# An antibody interface with a Corallococcus SRPBCC family protein

The target was an SRPBCC family protein from Corallococcus, possibly a single domain of it.

Target sequence: MAEAYASQLIQAPADVVWDRVGGFDSLPRWHPGVVSSERVTRPDSGLLRRLTTRDGEVYLEARLAYDSNARSYAYEMVEGPLPVRDYVAKLRVTPVTATGQTFVEWHATFRLAPGHEGEAAALSQWIREEFFARGLRGLAHTFLPPPPRVPAPELEWRR

Starting antibody Fv, with heavy (HC) and light (LC) chains each numbered sequentially: VH: QVQLVQSGAEVKKPGASVKVSCKASGYNKFSNTIHWVRQAPGQGLEWMGYIDINQGITKYAQNFQDRVTMTRDTSISTAYMELSRLRSDDTAVYYCARYPDGHFLEEKSYWGQGTTVTVSS VL: DIVMSQSPSSLSASVGDRVTITCKSSQSLYSESVQLYYLAWYQQKPGKSPKLLIYWASNLQSGVPDRFSGSGSGTDFTLTISSLQPEDFATYYCQQLSVSRTFGQGTKLEIK

The two are predicted to dock like this:
Amino acid sequence: MAEAYASQLIQAPADVVWDRVGGFDSLPRWHPGVVSSERVTRPDSGLLRRLTTRDGEVYLEARLAYDSNARSYAYEMVEGPLPVRDYVAKLRVTPVTATGQTFVEWHATFRLAPGHEGEAAALSQWIREEFFARGLRGLAHTFLPPPPRVPAPELEWRR
Amino acid sequence: QVQLVQSGAEVKKPGASVKVSCKASGYNKFSNTIHWVRQAPGQGLEWMGYIDINQGITKYAQNFQDRVTMTRDTSISTAYMELSRLRSDDTAVYYCARYPDGHFLEEKSYWGQGTTVTVSS
Amino acid sequence: DIVMSQSPSSLSASVGDRVTITCKSSQSLYSESVQLYYLAWYQQKPGKSPKLLIYWASNLQSGVPDRFSGSGSGTDFTLTISSLQPEDFATYYCQQLSVSRTFGQGTKLEIK
């Protein structure tokens, strides 16, 4: 059983952070690697999301659990480009009462597909770095003030 | 650590095709995109397109849409760029590259060593 | 595809000078969904592959000296070198990373 884990402190109250991330279709609004998330319904399935990444890869994921009081949800990967099986992940949003910040964590457990068993460490690192950590840093960035907009082209550079 | 090693220099006549390979040595096969960029002598960088090695998804720059084909062989972690109907102004160094999106502070961009393609009569 | 325009096309400067290079895109590089500008800056020396300096318009890549900085928004972006060093004489490119990955035409920075 392999795993990937990342966490991030966010400069916002937990309810505000949960409003941003708790919707199963929310990833395109905060994850810089995801350009779209489409709700998919199958006759014998619950809520699914079809994610399209910046580079055109597609992931189909089914929500397994949702708990707005605990500010968490879990999901499984149904289809995707990664050589995994039994992939289950959880995203959780926890207030840091001492500072008023929010602690967000993203964790997955999975097995490697047959013929890929020797790739566990590399795949765990890739998921942690390219998906979870990248996403959570992007999330943190969305709670910063928008960057200043440069005016029309004839304006001089200012500090 | 990703390293990108490209095939050797090519000399072609106008109207021919060229196919350049890019092998990801040390490649984490879960990294999903190889970009192709060319640079004519004394000129700037020109993005040609990308291919996602895992799913084979491609996107081509408009200027190359009708002449470029990008493919891959996942078993050897290799991407290919084929440019057809070559002209003398296709003479350039052709690079394969992996860009971090700039979000990943510890990850650098990775560029192949370049493949010189010379198109002359 | 998004067209990227750099200015100046070349620049002569001395060690210790402050230098600015500008880049304009044909449409906004701002992502409303993630509140980021998809713009990168690269340095390229003769015979070498490009080296990433700046991503998301203003974020310094690990290992790049802090005399380099990026700024701007919307369609207008600036790379600044606060005090030139001998190793900074090179060609600089902006690149948009929104939908396609097009480059500016480059700015050659030469020692005077």

All structures and changes in binding described here were predicted, not measured.

## CDR-H3, CDR-H2 and the light-chain loops

The first variant, HC His103Glu/LC Glu32Tyr, was predicted to weaken binding relative to the starting design, which served as the baseline. HC His103 had only grazed target Pro32 and Arg134, and LC Glu32 had no stable partner. The variant could not be placed reliably on the target, and these sparse contacts did not explain the loss.

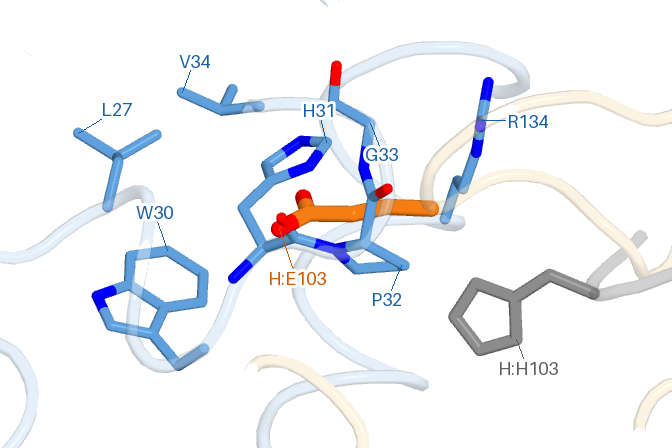
HC His103Glu overlaid on the baseline pose near target Pro32 and Arg134, with the old side chain gray, the new one orange and target residues blue. Each close-up shows one of several predicted models, with close polar atoms joined by dashes; some don't hold up in repeat predictions, and the text doesn't count them.

Computed binding also went down with HC His103Tyr/LC Arg101Tyr. LC Arg101 had formed a salt bridge with target Asp55 while lying near the like-charged target Arg54. Losing the bridge may have outweighed any relief from repulsion, but the new pose was uncertain and neither substitution was isolated.

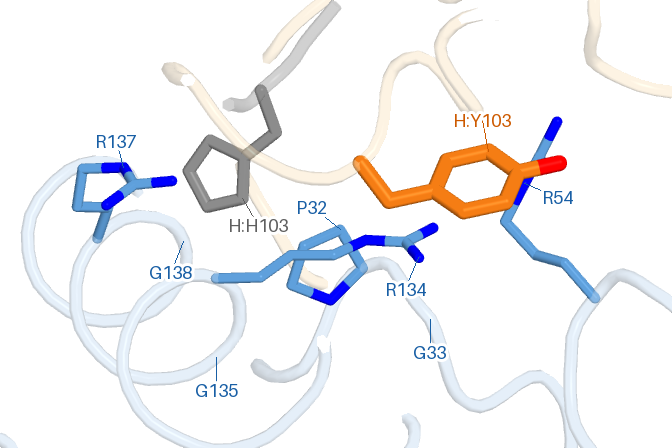
HC His103Tyr overlaid on the baseline pose near target Pro32, Arg54 and Arg134.

HC Ser31Asp/LC Ser33Tyr/LC Tyr38Trp was expected to hurt binding. LC Ser33 and LC Tyr38 had hydrogen-bonded to the target backbone at Pro28 and Pro32, respectively, while HC Ser31 brushed target Trp126. Larger rings may have fitted poorly so near the backbone, although no dependable structure emerged to show this.

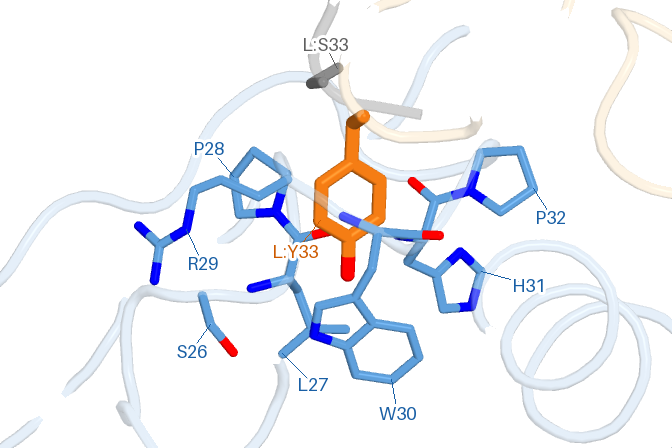
LC Ser33Tyr superimposed on the baseline pose beside target Pro28, Arg29 and Trp30.

With HC Asp52Phe/LC Tyr38Val, computed binding fell. Phenylalanine removed a negative charge beside target Glu57, but valine could not supply the hydroxyl that LC Tyr38 had offered to the target backbone, or its ring against target Arg54. The binding mode was unresolved, leaving each substitution's share unknown.

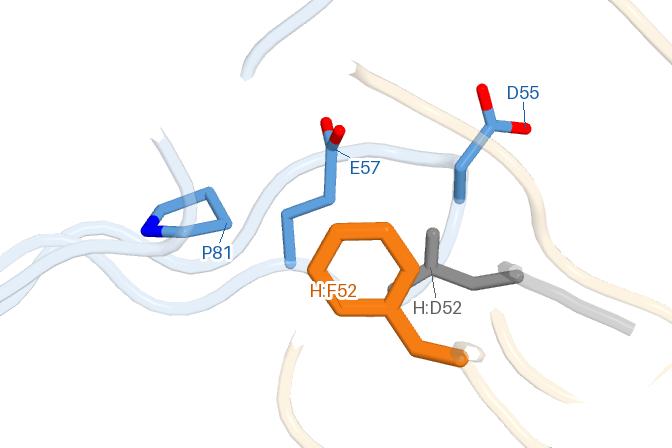
HC Asp52Phe with target Asp55, Glu57 and Pro81.

## CDR-L1 and CDR-H1

HC Thr33Ser/LC Glu32Gln/LC Ser33Ala was predicted to strengthen binding greatly and became the baseline. LC Gln32 packed against target Arg29, whereas the glutamate had made no lasting contact. LC Ala33 gave up the serine's hydrogen bond to target Pro28, instead bonding backbone to backbone with target Arg29 and resting against target Trp30 and His31. HC Ser33 remained on target Asp55, now through hydrogen bonds involving the backbones.

The pose also shifted, bringing HC Asn32, HC Leu105 and LC Val99 to target Asp55, His141 and Arg54, respectively. A small nonpolar side chain may have let CDR-L1 settle closer, but the gain could be assigned only to the combination.

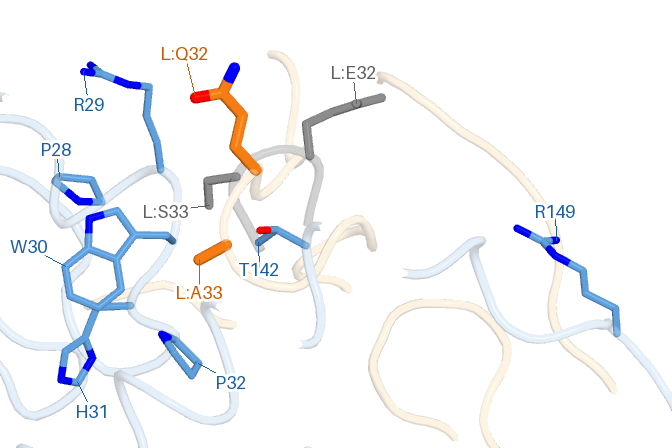
LC Ser33Ala and LC Glu32Gln beside the target segment from Pro28 to Pro32.

## CDR-H3 and the surrounding loops

HC Asn54Gly/HC Phe104Ser/LC Gln32Arg sent computed binding sharply down. HC Phe104 had lain against Arg137, Gly138 and His141 of a target helix, where glycine leaves room for a ring that serine cannot replace. The substitutions also removed the side chain that hydrogen-bonded HC Asn54 to target Glu57 and introduced a positive charge at a position facing target Arg29. Without a reliable pose, each remained a possible cause.

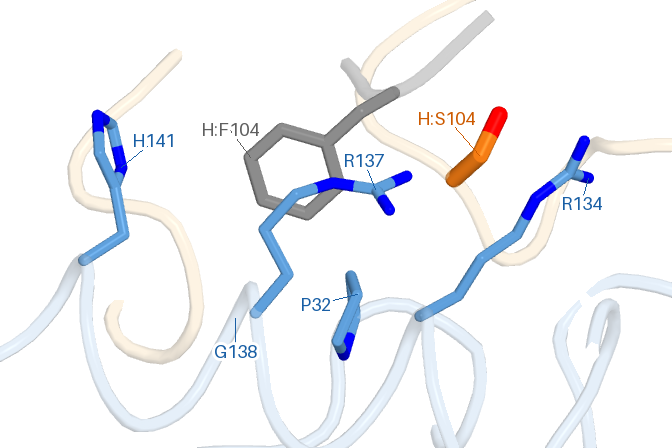
HC Phe104Ser with target Arg137, Gly138 and His141.

HC Glu106Ala/LC Gln32Ile was predicted to weaken binding severely. HC Glu106 had no consistent target contact, while LC Gln32 had rested on target Arg29. Branched, nonpolar isoleucine may have suited that arginine less well, though the uncertain structure left an indirect role for HC Glu106 open.

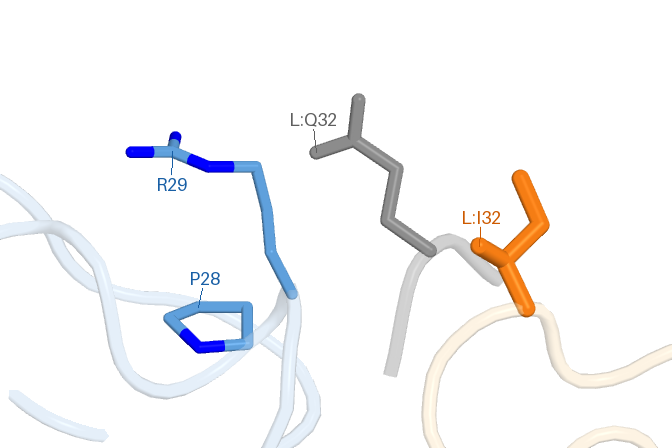
LC Gln32Ile beside target Pro28 and Arg29.

A large drop in computed binding followed HC Asn28Ser/HC His103Tyr. HC Asn28 had packed against target Trp126, which a shorter serine might not reach, and HC His103 had only skimmed target Arg134. No trustworthy pose was obtained. Both variants carrying HC Tyr103 had thus fared poorly, though each had another substitution.

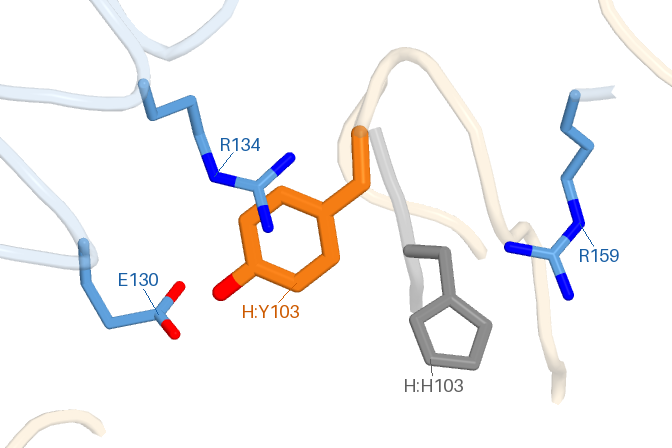
HC His103Tyr overlaid on the baseline pose near target Glu130, Arg134 and Arg159.

HC Glu107Arg/LC Ser98Phe was expected to hurt binding substantially. HC Glu107 had formed a salt bridge with target Arg54, so reversing its charge plausibly turned attraction into repulsion. Phenylalanine also added bulk where LC Ser98 had lightly touched target Val35 and Arg54. The new contacts could not be modelled with confidence.

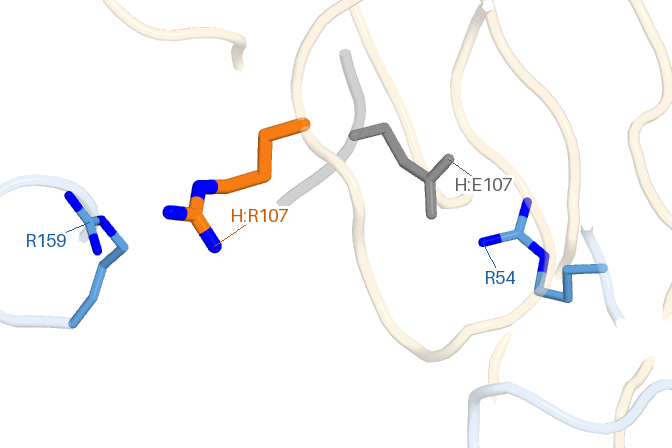
HC Glu107Arg superimposed on the baseline pose with target Arg54 and Arg159.

## CDR-H1 and the surface around target Trp126

Computed binding went down with HC Lys29Tyr/HC Asn54His/LC Val34Met. HC Tyr29 traded the lysine's salt bridge with target Glu119 for a hydrogen bond and spread over target Pro83, Ala122, Leu123 and Trp126. HC His54 leaned on target Pro81 instead of bonding to target Glu57, while LC Met34 kept contact with target Pro32 and added a backbone hydrogen bond to target His141.

In the shifted pose, however, HC Asn28, Phe30 and Asn32 lost contacts with target Trp126, Ala122 and Glu57, respectively, and HC Asp52 approached the like-charged target Asp55. The new packing apparently did not repay these costs.

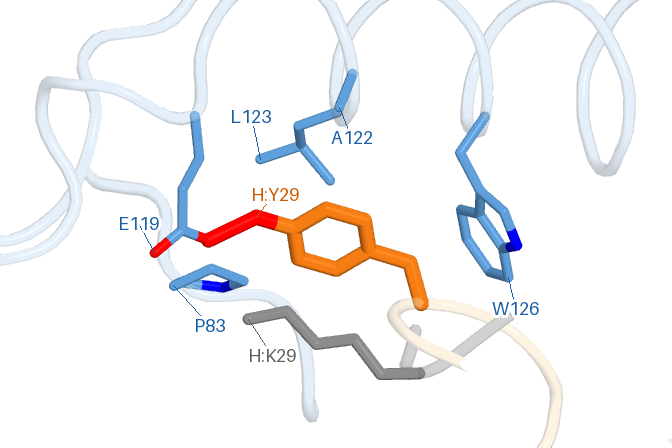
HC Lys29Tyr with target Pro83, Glu119, Ala122, Leu123 and Trp126.

HC Phe30His/HC Ser31Arg/HC Gly102Tyr was predicted to weaken binding greatly. HC Phe30 had occupied a hydrophobic patch of target Leu82, Pro83, Ala122, Leu123 and Trp126, probably a poorer setting for polar histidine. HC Ser31 had hydrogen-bonded to target Asp55, and the HC Gly102 backbone to target Arg134. Bulky replacements might have disturbed these bonds, but the variant's placement was too uncertain to tell.

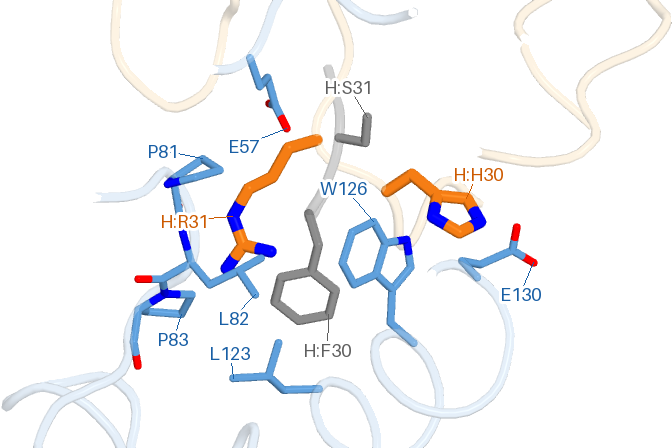
HC Phe30His and HC Ser31Arg overlaid on the baseline pose near target Leu82, Pro83, Leu123 and Trp126.

## The charged surface around target Arg54, Glu57 and Arg134

HC Ser33Thr/HC Asp101Ser was expected to help binding and was carried forward as the baseline. The restored threonine hydrogen-bonded to both the backbone and side chain of target Asp55. HC Ser101 only grazed target Arg134, giving up the aspartate's salt bridges to target Arg54 and Arg134. The contacts did not readily explain the gain, but it suggested that serine at HC 33 had not been essential earlier.

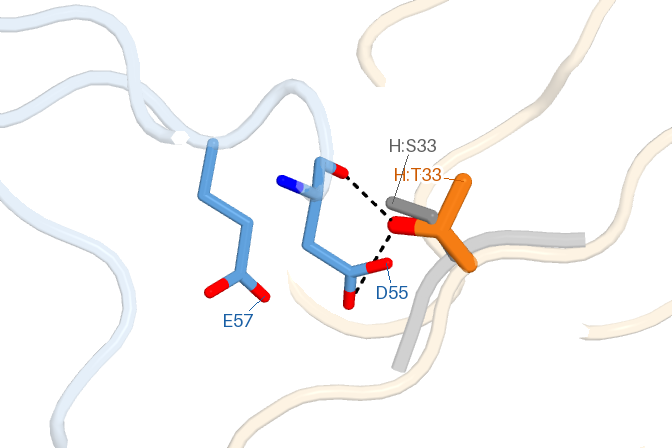
HC Ser33Thr beside target Asp55 and Glu57.

HC Gly102Thr/HC His103Lys left computed binding essentially unchanged and was not retained. HC Thr102 packed against target Glu130 in place of the glycine's backbone bond to target Arg134, and HC Lys103 found no steady partner. Meanwhile, HC Ser101 gained hydrogen bonds to target Arg54 and Arg134, and HC Phe104 reached target Pro32, so gains and losses may have cancelled.

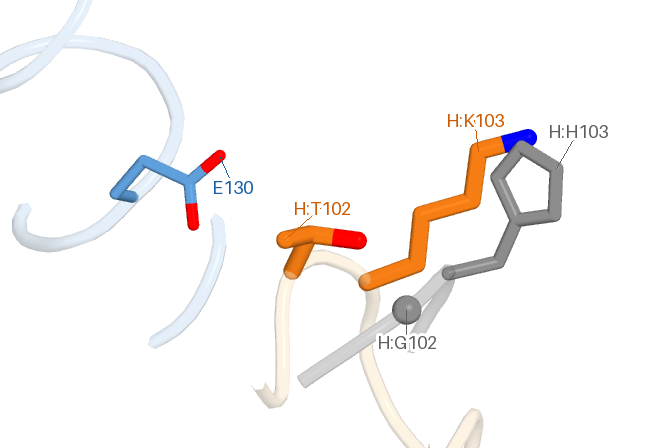
HC Gly102Thr and HC His103Lys near target Glu130.

Computed binding went up with HC Asp52Ser/HC His103Lys, which became the baseline. Serine replaced a like-charge pairing with target Glu57 by a hydrogen bond, and HC Gln55 gained packing against the same glutamate. HC Lys103, like the histidine, scarcely met target Arg134. Because the lysine had also appeared in the preceding neutral variant, serine was the likelier source of the gain.

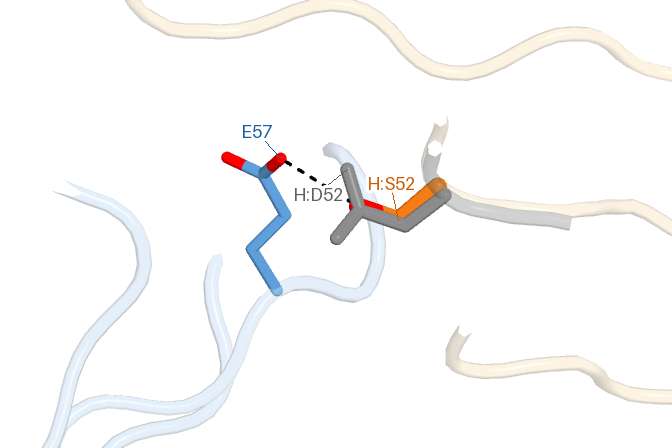
HC Asp52Ser beside target Glu57.

HC Tyr99Phe/LC Leu97Met was predicted to weaken binding. Without its hydroxyl, HC residue 99 lost a marginal contact with target Asp55, while LC Met97 preserved the backbone hydrogen bond to target Arg54. Elsewhere, the backbone bond from LC Val34 to target His141 disappeared, suggesting a partly indirect effect.

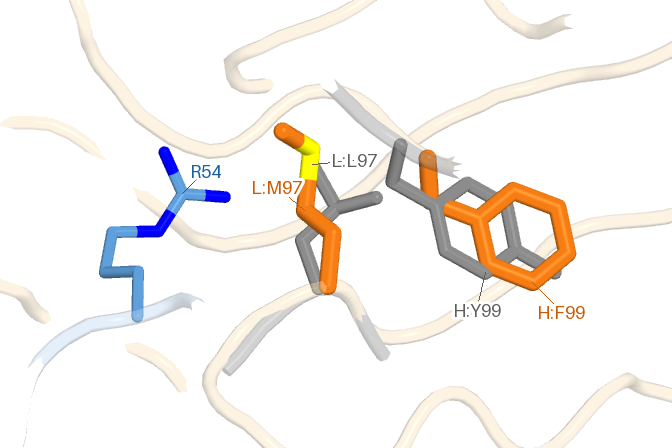
LC Leu97Met and HC Tyr99Phe with target Arg54.

## The interface as a whole

The best design carried HC Asp52Ser/HC Asp101Ser/HC His103Lys/LC Glu32Gln/LC Ser33Ala. It was predicted to bind far more strongly than the starting design, through a confidently modelled interface.

Final sequences: VH: QVQLVQSGAEVKKPGASVKVSCKASGYNKFSNTIHWVRQAPGQGLEWMGYISINQGITKYAQNFQDRVTMTRDTSISTAYMELSRLRSDDTAVYYCARYPSGKFLEEKSYWGQGTTVTVSS VL: DIVMSQSPSSLSASVGDRVTITCKSSQSLYSQAVQLYYLAWYQQKPGKSPKLLIYWASNLQSGVPDRFSGSGSGTDFTLTISSLQPEDFATYYCQQLSVSRTFGQGTKLEIK

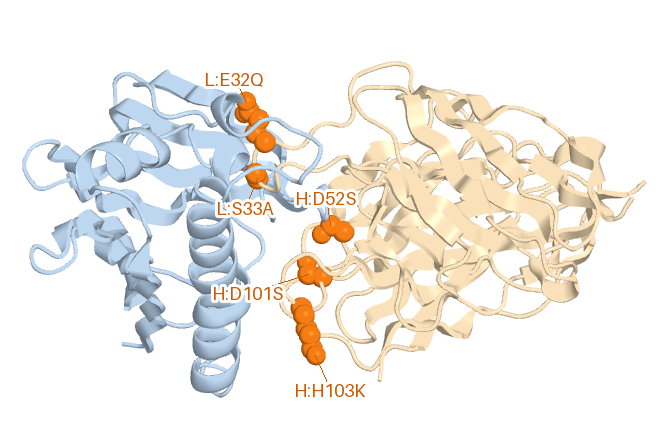
The final complex, with the target pale blue, the binder pale orange and side chains that differ from the start as orange spheres.

The predictions favored aromatic side chains against the target's helices: HC Phe30 on the patch around target Trp126, and HC Phe104 over target Gly138. They retained complementary charges, with HC Lys29 facing target Glu119 and HC Glu107 facing target Arg54. Near the acidic target Asp55 and Glu57, they favored small, neutral hydroxyl residues at HC 31, 33 and 52. In CDR-L1, glutamine, alanine and valine at LC 32 to 34 suited the target stretch from Arg29 to Pro32, with LC Tyr38 against target Arg54.

The predictions argued against like charges at HC 52 or 107, polar replacements for the interface phenylalanines, and bulky residues at HC 31, LC 33 or LC 98. Since every variant combined substitutions, these preferences for individual positions remained inferences.